# Reading a minibinder interface with a DUF3891 protein

The target is a DUF3891 domain-containing protein from Dyadobacter, and the sequence here may be just one domain of it. Its site is built largely from loops, with contributions from strands and helices, and mixes nonpolar side chains with charged ones.

Target sequence: MIVNYQEDGWQIISQRAHGLLSGQICFHWKHDFRPERWLETIIATTEHDDAFNEFFNDDILLNENGGPVNFKMRKFDEDKCEELLQLALSKSRYIALLTSQHIQFLYQKETDKKIVAYCKKLEKWDEKWRKEAGFDEKEIRTAYQILEWCDAFSLLICQDLVPPEGRKIEISRGPDDRNYELWSSAEGVLSVTPWPFDVGSFKIYFESKTMKQLRFDNVTEFREKLKDAPVTLHSYLISK

The starting binder, 77 residues long: GTTRKDLRKILDRLPDASQEEAIDILEELLDAVASLVDLSSASVAKLRARIIAAKVLIREFGMSPYEAYNQLKVFVY

Co-folded model of the target and the binder:
Amino acid sequence: MIVNYQEDGWQIISQRAHGLLSGQICFHWKHDFRPERWLETIIATTEHDDAFNEFFNDDILLNENGGPVNFKMRKFDEDKCEELLQLALSKSRYIALLTSQHIQFLYQKETDKKIVAYCKKLEKWDEKWRKEAGFDEKEIRTAYQILEWCDAFSLLICQDLVPPEGRKIEISRGPDDRNYELWSSAEGVLSVTPWPFDVGSFKIYFESKTMKQLRFDNVTEFREKLKDAPVTLHSYLISK
Amino acid sequence: GTTRKDLRKILDRLPDASQEEAIDILEELLDAVASLVDLSSASVAKLRARIIAAKVLIREFGMSPYEAYNQLKVFVY
């Protein structure tokens, strides 16, 4: 979950809600540079965090102080990585390759030998899957770069990291290795340069939950209160 | 008055700070924001709230000083 602290409470955005936002952004990517398996690219982008489910899994949701654990506080968990890959494999090798690329991207700078060994195992599996399915390596790399870019954009929005007063922030490098920048061009309007979308504007939306209670005795209490928490629908116009 | 450039100098010490140092840096930042002249009142209010939140999150809820830096830099860069 993405956890924002606001004055006297928590704003919680589920990992899958962030994924859905990433998919909305991906859906509008410029037609001329789309991978051939475009629907599956959107699905992989949408579901890139789907091993995390705040209501259903045995994930650690609370820290030792009883506060909700932000996604950036999570440590490497090989079982979660394997669960994410299994979810992807249940759909296609293409989605599994993109998911594997995402896991490797998250941990590529880690020096812990268990993590390094796991990433090397994924590299071997990627090569096998790519060859068996006949996927072009460049097309997979392009698809993953689109996924990563949409993920980065979604996280800037979900964390409220767009600068005030029209200042720009970098999103990520795209599949064309350009520096993409994001700014608020008006109230409720976000703009991007260079423009990577196939339409002049489109709407995006995501839900958050608000909790006034800061500390929870156990995960059961947290989930019950999260389930009942007030929902806010956030929306933005993405415009050229 | 205090400018965003002055705040950057304070903020740039945050990403490599210890937890205790980070709290002191955030207090210094909060004091400097009181006389900030090159942001709107709404932006100043939001920045002030985020500094207060970062102190709570580092002290009590496990936010790293590096992450606090990332949350705050959007106001001053």

Every structure here is computed, and every shift in binding is a model's assessment of a predicted interface rather than a measurement. Each mutant is made from, and compared with, the best design so far, which we call the reference.

## 1. A53Q and F61W

In binder helix 3, A53 rests against target Y5, while F61 nestles among target W10, G67 and R215. What happens when A53Q and F61W enlarge both?

The mutant ranks far worse. Q53 adds a hydrogen bond to the Y5 backbone, and W61 spreads onto target N65 and G66, but the backbone hydrogen bond from position 61 to target N63 disappears. Crowding is plausible, though we cannot tell which change is responsible.

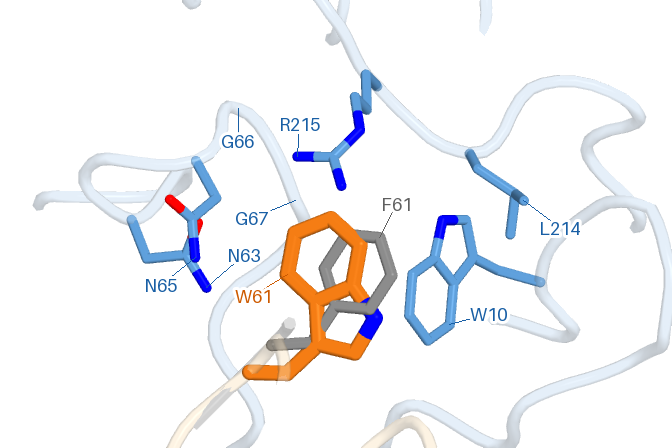
F61W beside target W10, G67 and R215, with the old side chain gray, the new one orange and target residues blue. These views use one predicted model apiece and draw its polar contacts as dashes; only those that persist from model to model count as bonds in the text.

## 2. S43T and V74I

Binder S43, in helix 3, hydrogen-bonds to target E165, and V74, in helix 4, lies against target L161 and P163. S43T and V74I each add one carbon. Does that matter?

The pair is predicted to improve binding and becomes the reference. T43 keeps the hydrogen bond while settling against target P164 and E165. I74 keeps its neighbors and gains a backbone hydrogen bond to target R167. Either change, or both, probably fits this target loop more snugly.

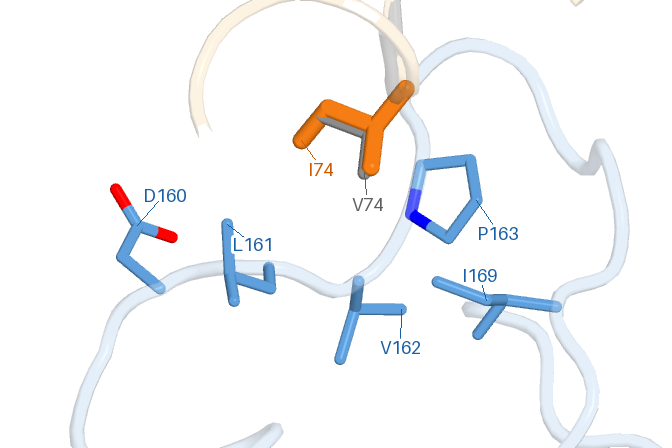
V74I with target L161, P163 and I169.

## 3. T43R and L57I

Binder T43 now meets target P164 and E165, and L57, farther along helix 3, leans on target Y5 and W10. How do T43R and L57I fare?

Computed binding drops sharply. The model cannot place this binder reliably, so we have no new contacts to read. Arginine may be too long, or isoleucine's branching may suit the aromatic patch poorly, but both ideas are conjecture.

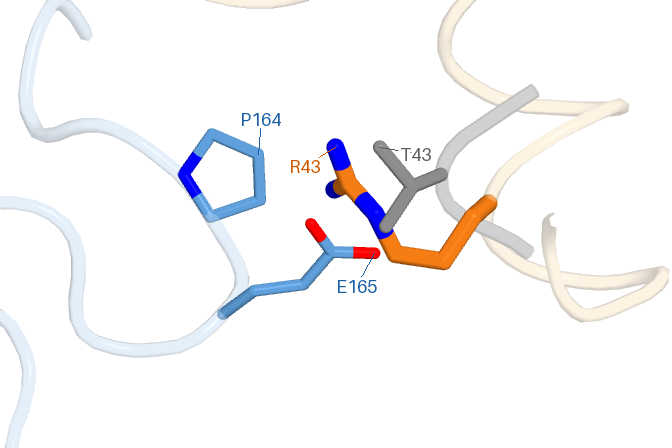
T43R with target P164 and E165.

## 4. L39R and V76D

Binder loop residue L39 grazes target E165 and R167, and V76 in helix 4 just reaches R167. What comes of charging them with L39R and V76D?

The predicted effect is strongly negative. R39 lies against the similarly positive R167, and D76 finds no lasting partner. Binder I74 also loses its contacts with target P163 and R167. Repulsion and a disturbed helix 4 may both contribute.

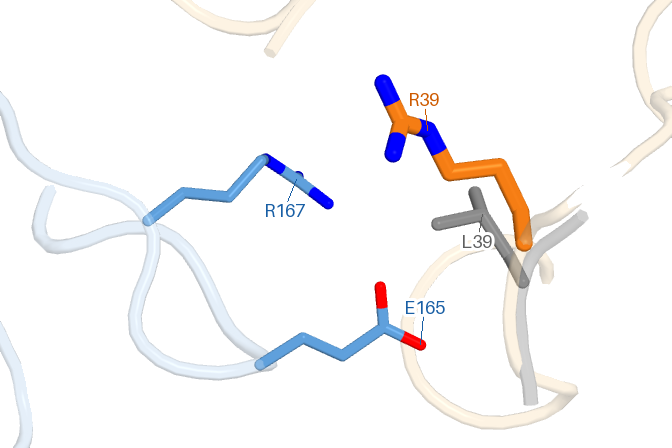
L39R with target E165 and R167.

## 5. F61W and F75I

Binder F61 touches target W10, G67 and R215. F75, in helix 4, covers target P164 and bonds through its backbone to R167. What if F61W comes with F75I?

This mutant ranks far below the reference. W61 additionally reaches target N65 and L214, and I75 keeps phenylalanine's partners, but binder I74 loses its bond to R167. Tryptophan has now accompanied two large losses, suggesting excess bulk at 61, although neither mutant isolates it.

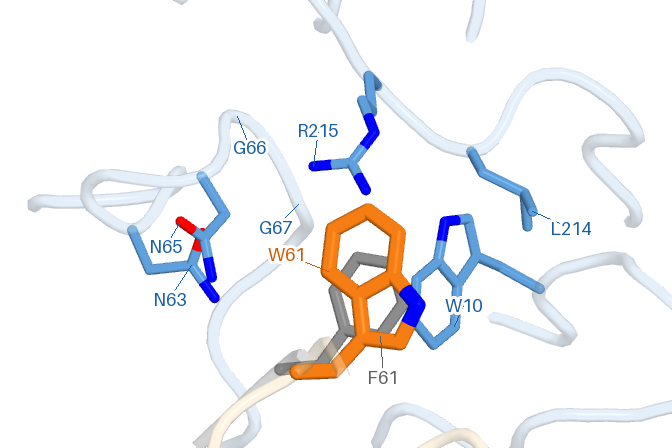
F61W among target W10, N65, L214 and R215.

## 6. R4H and R50Y

Binder R4, in helix 1, sits against the like charge of target R167. R50, in helix 3, forms a salt bridge with target D160 and bonds to its backbone. Where do R4H and R50Y take us?

They are predicted to impair binding severely. H4 has no steady partner, and Y50 hydrogen-bonds to D160 without pairing charges. The lost salt bridge is a likely cost, though R4's contact may also have been useful.

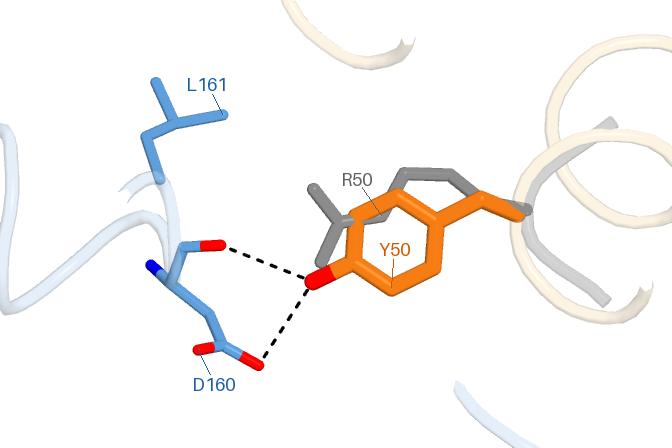
R50Y with target D160 and L161.

## 7. E67V and F75Y

In binder helix 4, E67 makes a salt bridge with target K72, while F75 meets target P164 and R167. What would you expect from E67V and F75Y?

Computed binding goes down. Y75 preserves the old contacts, whereas V67 lets go of the target. Losing the charge pair is the simplest explanation, but tyrosine's hydroxyl could carry its own penalty.

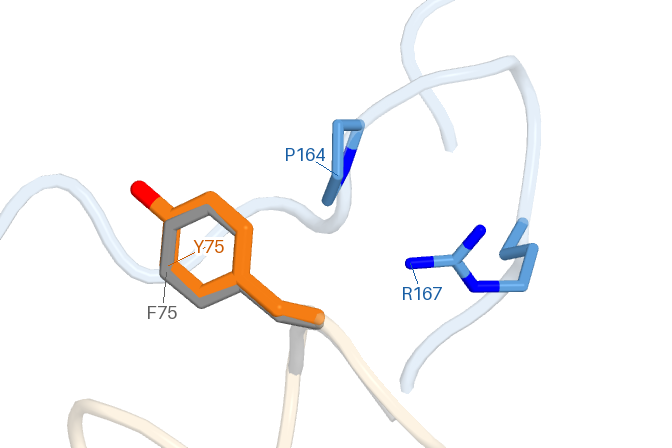
F75Y with target P164 and R167.

## 8. L39T and E60D

Binder L39 skims target E165 and R167. E60, in helix 3, pairs with target R215 and bonds through its backbone to target N65. How does shortening both, with L39T and E60D, play out?

The mutant ranks worse. D60 retains both interactions, and T39 stays marginal. Elsewhere, despite some new contacts, binder R50 loses its salt bridge and F75 its backbone bond. Perhaps the binder shifts to accommodate the shorter acid.

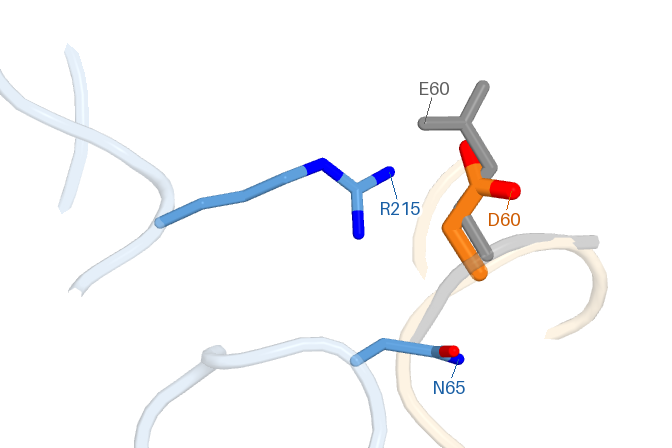
E60D with target N65 and R215.

## 9. I74W

Binder I74 sits against target L161 and P163, with its backbone bonded to R167. What does I74W do on its own?

It is predicted to diminish binding greatly. W74 keeps P163 and the backbone bond but trades L161 for target I169. The broad ring probably cannot settle where isoleucine does.

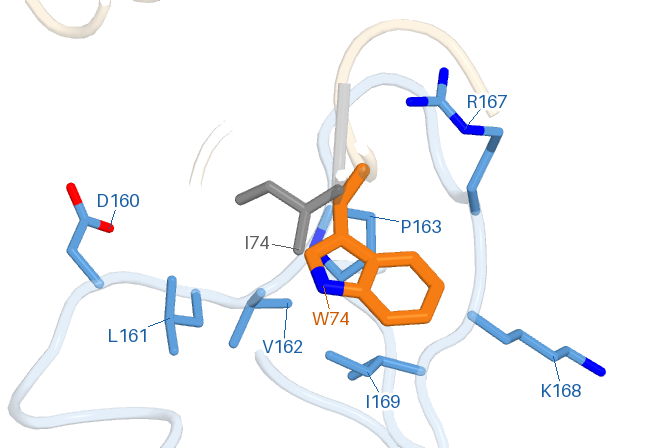
I74W with target L161, P163, R167 and I169.

## 10. M63Y

M63, in a binder loop, makes only glancing contact with target M73. What happens when M63Y puts a ring here?

The predicted effect is positive, and M63Y joins S43T and V74I in the reference. Y63 rests against M73, and binder F61 now reaches target L214. Binder E60 switches its backbone bond from target N65 to R215. The ring plausibly covers surface that methionine leaves underused.

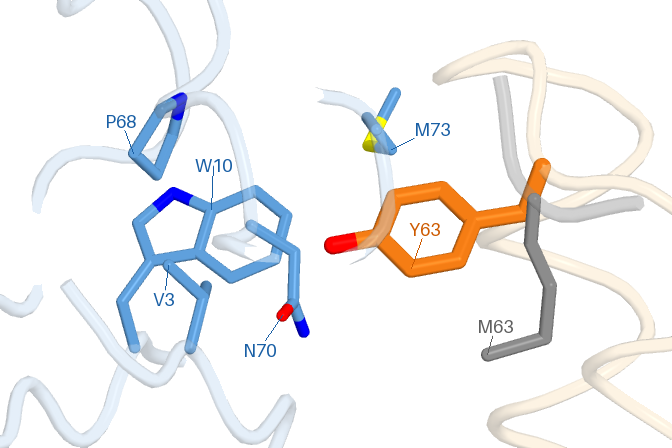
M63Y with target P68, N70 and M73.

## 11. S40R and K46R

Binder loop residue S40 hydrogen-bonds to target E165 through both side chain and backbone. K46, in helix 3, pairs with target D160. Do S40R and K46R shift the balance?

Computed binding is essentially unchanged, so the reference stays. R40 keeps the backbone bond and lies along E165, while R46 maintains the salt bridge. The arginines seem to do comparable jobs.

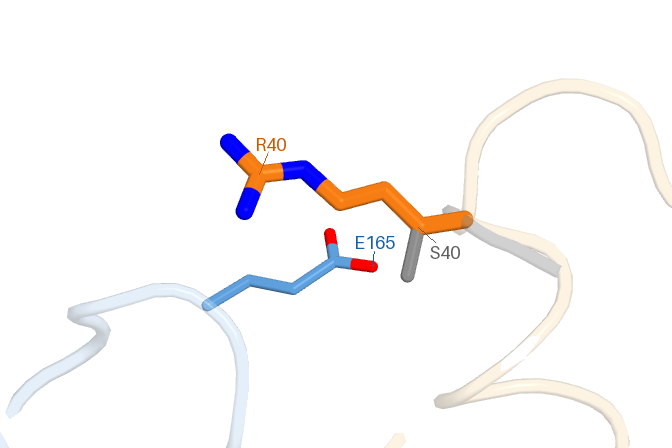
S40R with target E165.

## 12. L57V and I74A

Binder L57 contacts target Y5 and W10, and I74 contacts target L161 and P163. What follows from trimming them with L57V and I74A?

The changes are predicted to impair binding. V57 still reaches both rings, but A74 loses P163, and binder Y77 loses a backbone bond to target R167. Smaller side chains probably fill these nonpolar patches less completely, with the share of each unknown.

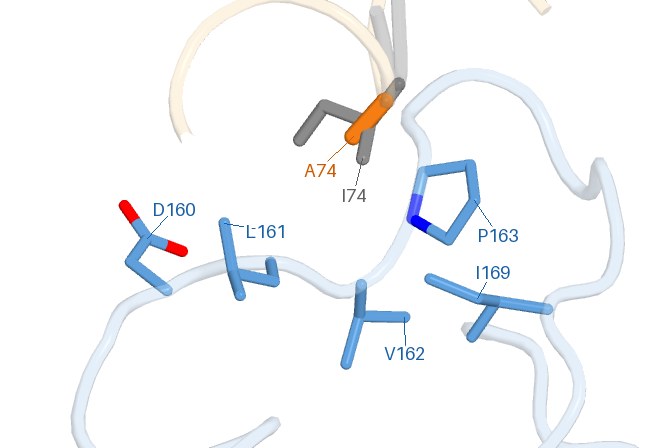
I74A with target L161 and P163.

## 13. I52R and Q71K

Binder I52, in helix 3, has no consistent target contact, and Q71, in helix 4, brushes target Q159 and L161. What do the positive charges of I52R and Q71K bring?

The mutant ranks about level with the reference and is not kept. R52 remains unengaged, while K71 hydrogen-bonds to target N4 and the Q159 backbone. Such bonds may only repay the cost of displacing water.

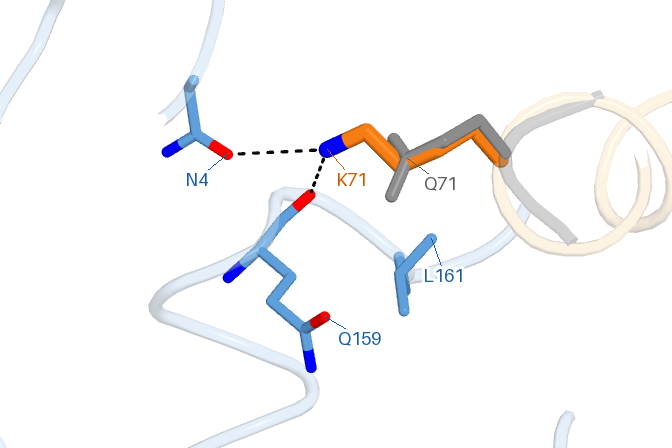
Q71K with target N4, Q159 and L161.

## 14. E60D and F61D

Binder E60 pairs with target R215, and F61 lies among target W10, G67, L214 and R215. How does that arginine's neighborhood receive E60D and F61D?

Computed binding falls steeply. D61 takes over the salt bridge and hydrogen-bonds to target N63, while D60 bonds only to target N65. Of the ring's packing, just the W10 contact remains. New polar contacts apparently cannot replace it, though E60D may add to the loss.

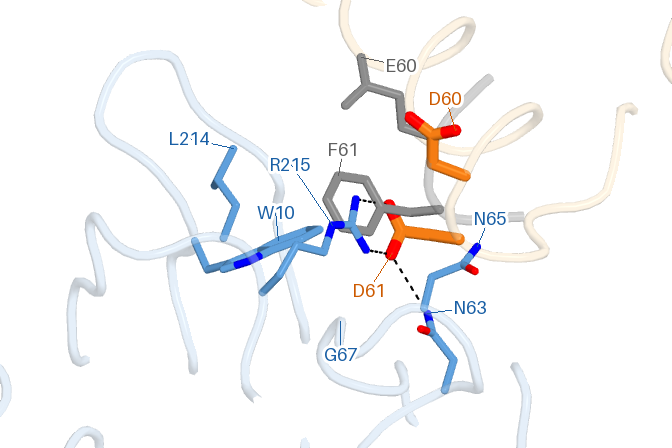
F61D and E60D with target W10, N63, N65 and R215.

## 15. N70E

The binder's N70, in helix 4, lightly touches target L161. Does the negative charge of N70E register?

The predicted effect is neutral, and the reference stands. E70 is equally peripheral, probably too loosely involved for its charge to count.

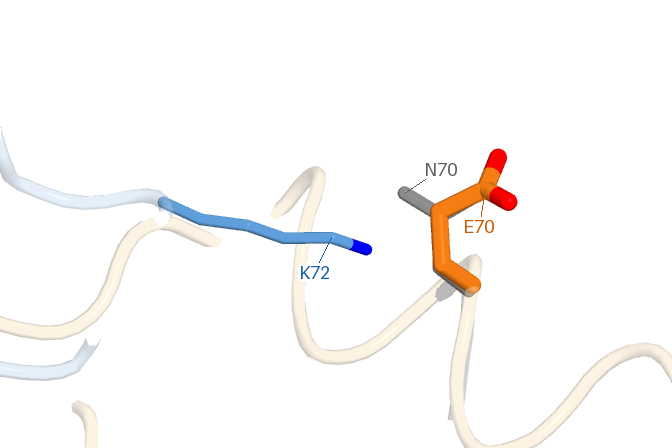
N70E with target K72.

## 16. K46A and F75L

Binder K46 forms a salt bridge with target D160, and F75 covers target P164. What is the result of K46A and F75L?

The mutant ranks worse. L75 retains phenylalanine's contacts, but A46 no longer holds the target. Binder T43 also loses its packing, and I74 its backbone bond. Removing the lysine may loosen the hold on this whole loop, although F75L could contribute.

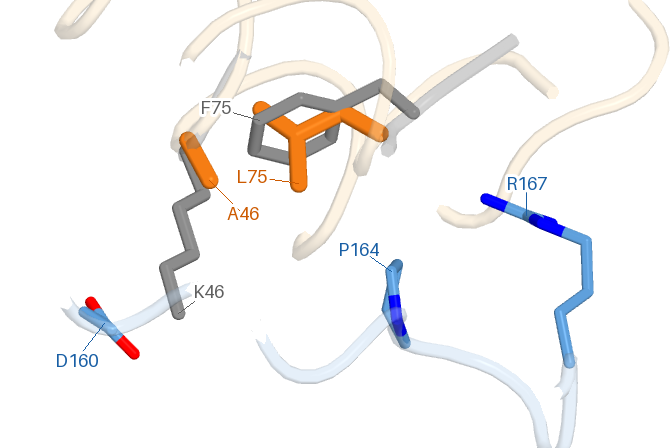
F75L and K46A with target D160, P164 and R167.

## What this target wants

The best design overall carries S43T, V74I and M63Y. It ranks better than the start, and its interface is predicted with confidence.

Final sequence: GTTRKDLRKILDRLPDASQEEAIDILEELLDAVASLVDLSSATVAKLRARIIAAKVLIREFGYSPYEAYNQLKIFVY

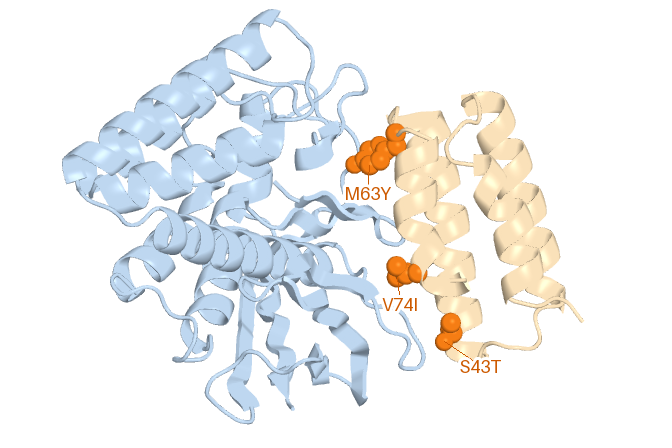
The whole final complex, with the target pale blue, the binder pale orange and side chains that differ from the start as orange spheres.

The predictions favor nonpolar side chains of well-matched size: phenylalanine at binder position 61 against target W10 and L214, leucine at 57 against target Y5 and W10, isoleucine at 74 against target L161 and P163, and phenylalanine at 75 over target P164. Tyrosine at binder 63, against target M73, is the one gain traced to a single change.

Around these, the model favors threonine at binder 43 beside target E165, positive residues at 46 and 50 facing target D160, and glutamates at 60 and 67 facing target R215 and K72, respectively. Charges added at binder 52, 70 and 71 bring no apparent gain.

The clearest thing to avoid is tryptophan at binder 74. With less certainty, because the changes come in pairs, the predictions also discourage tryptophan or aspartate at 61, smaller side chains at 57 and 74, removal of the salt bridges, and extra positive charge beside target R167.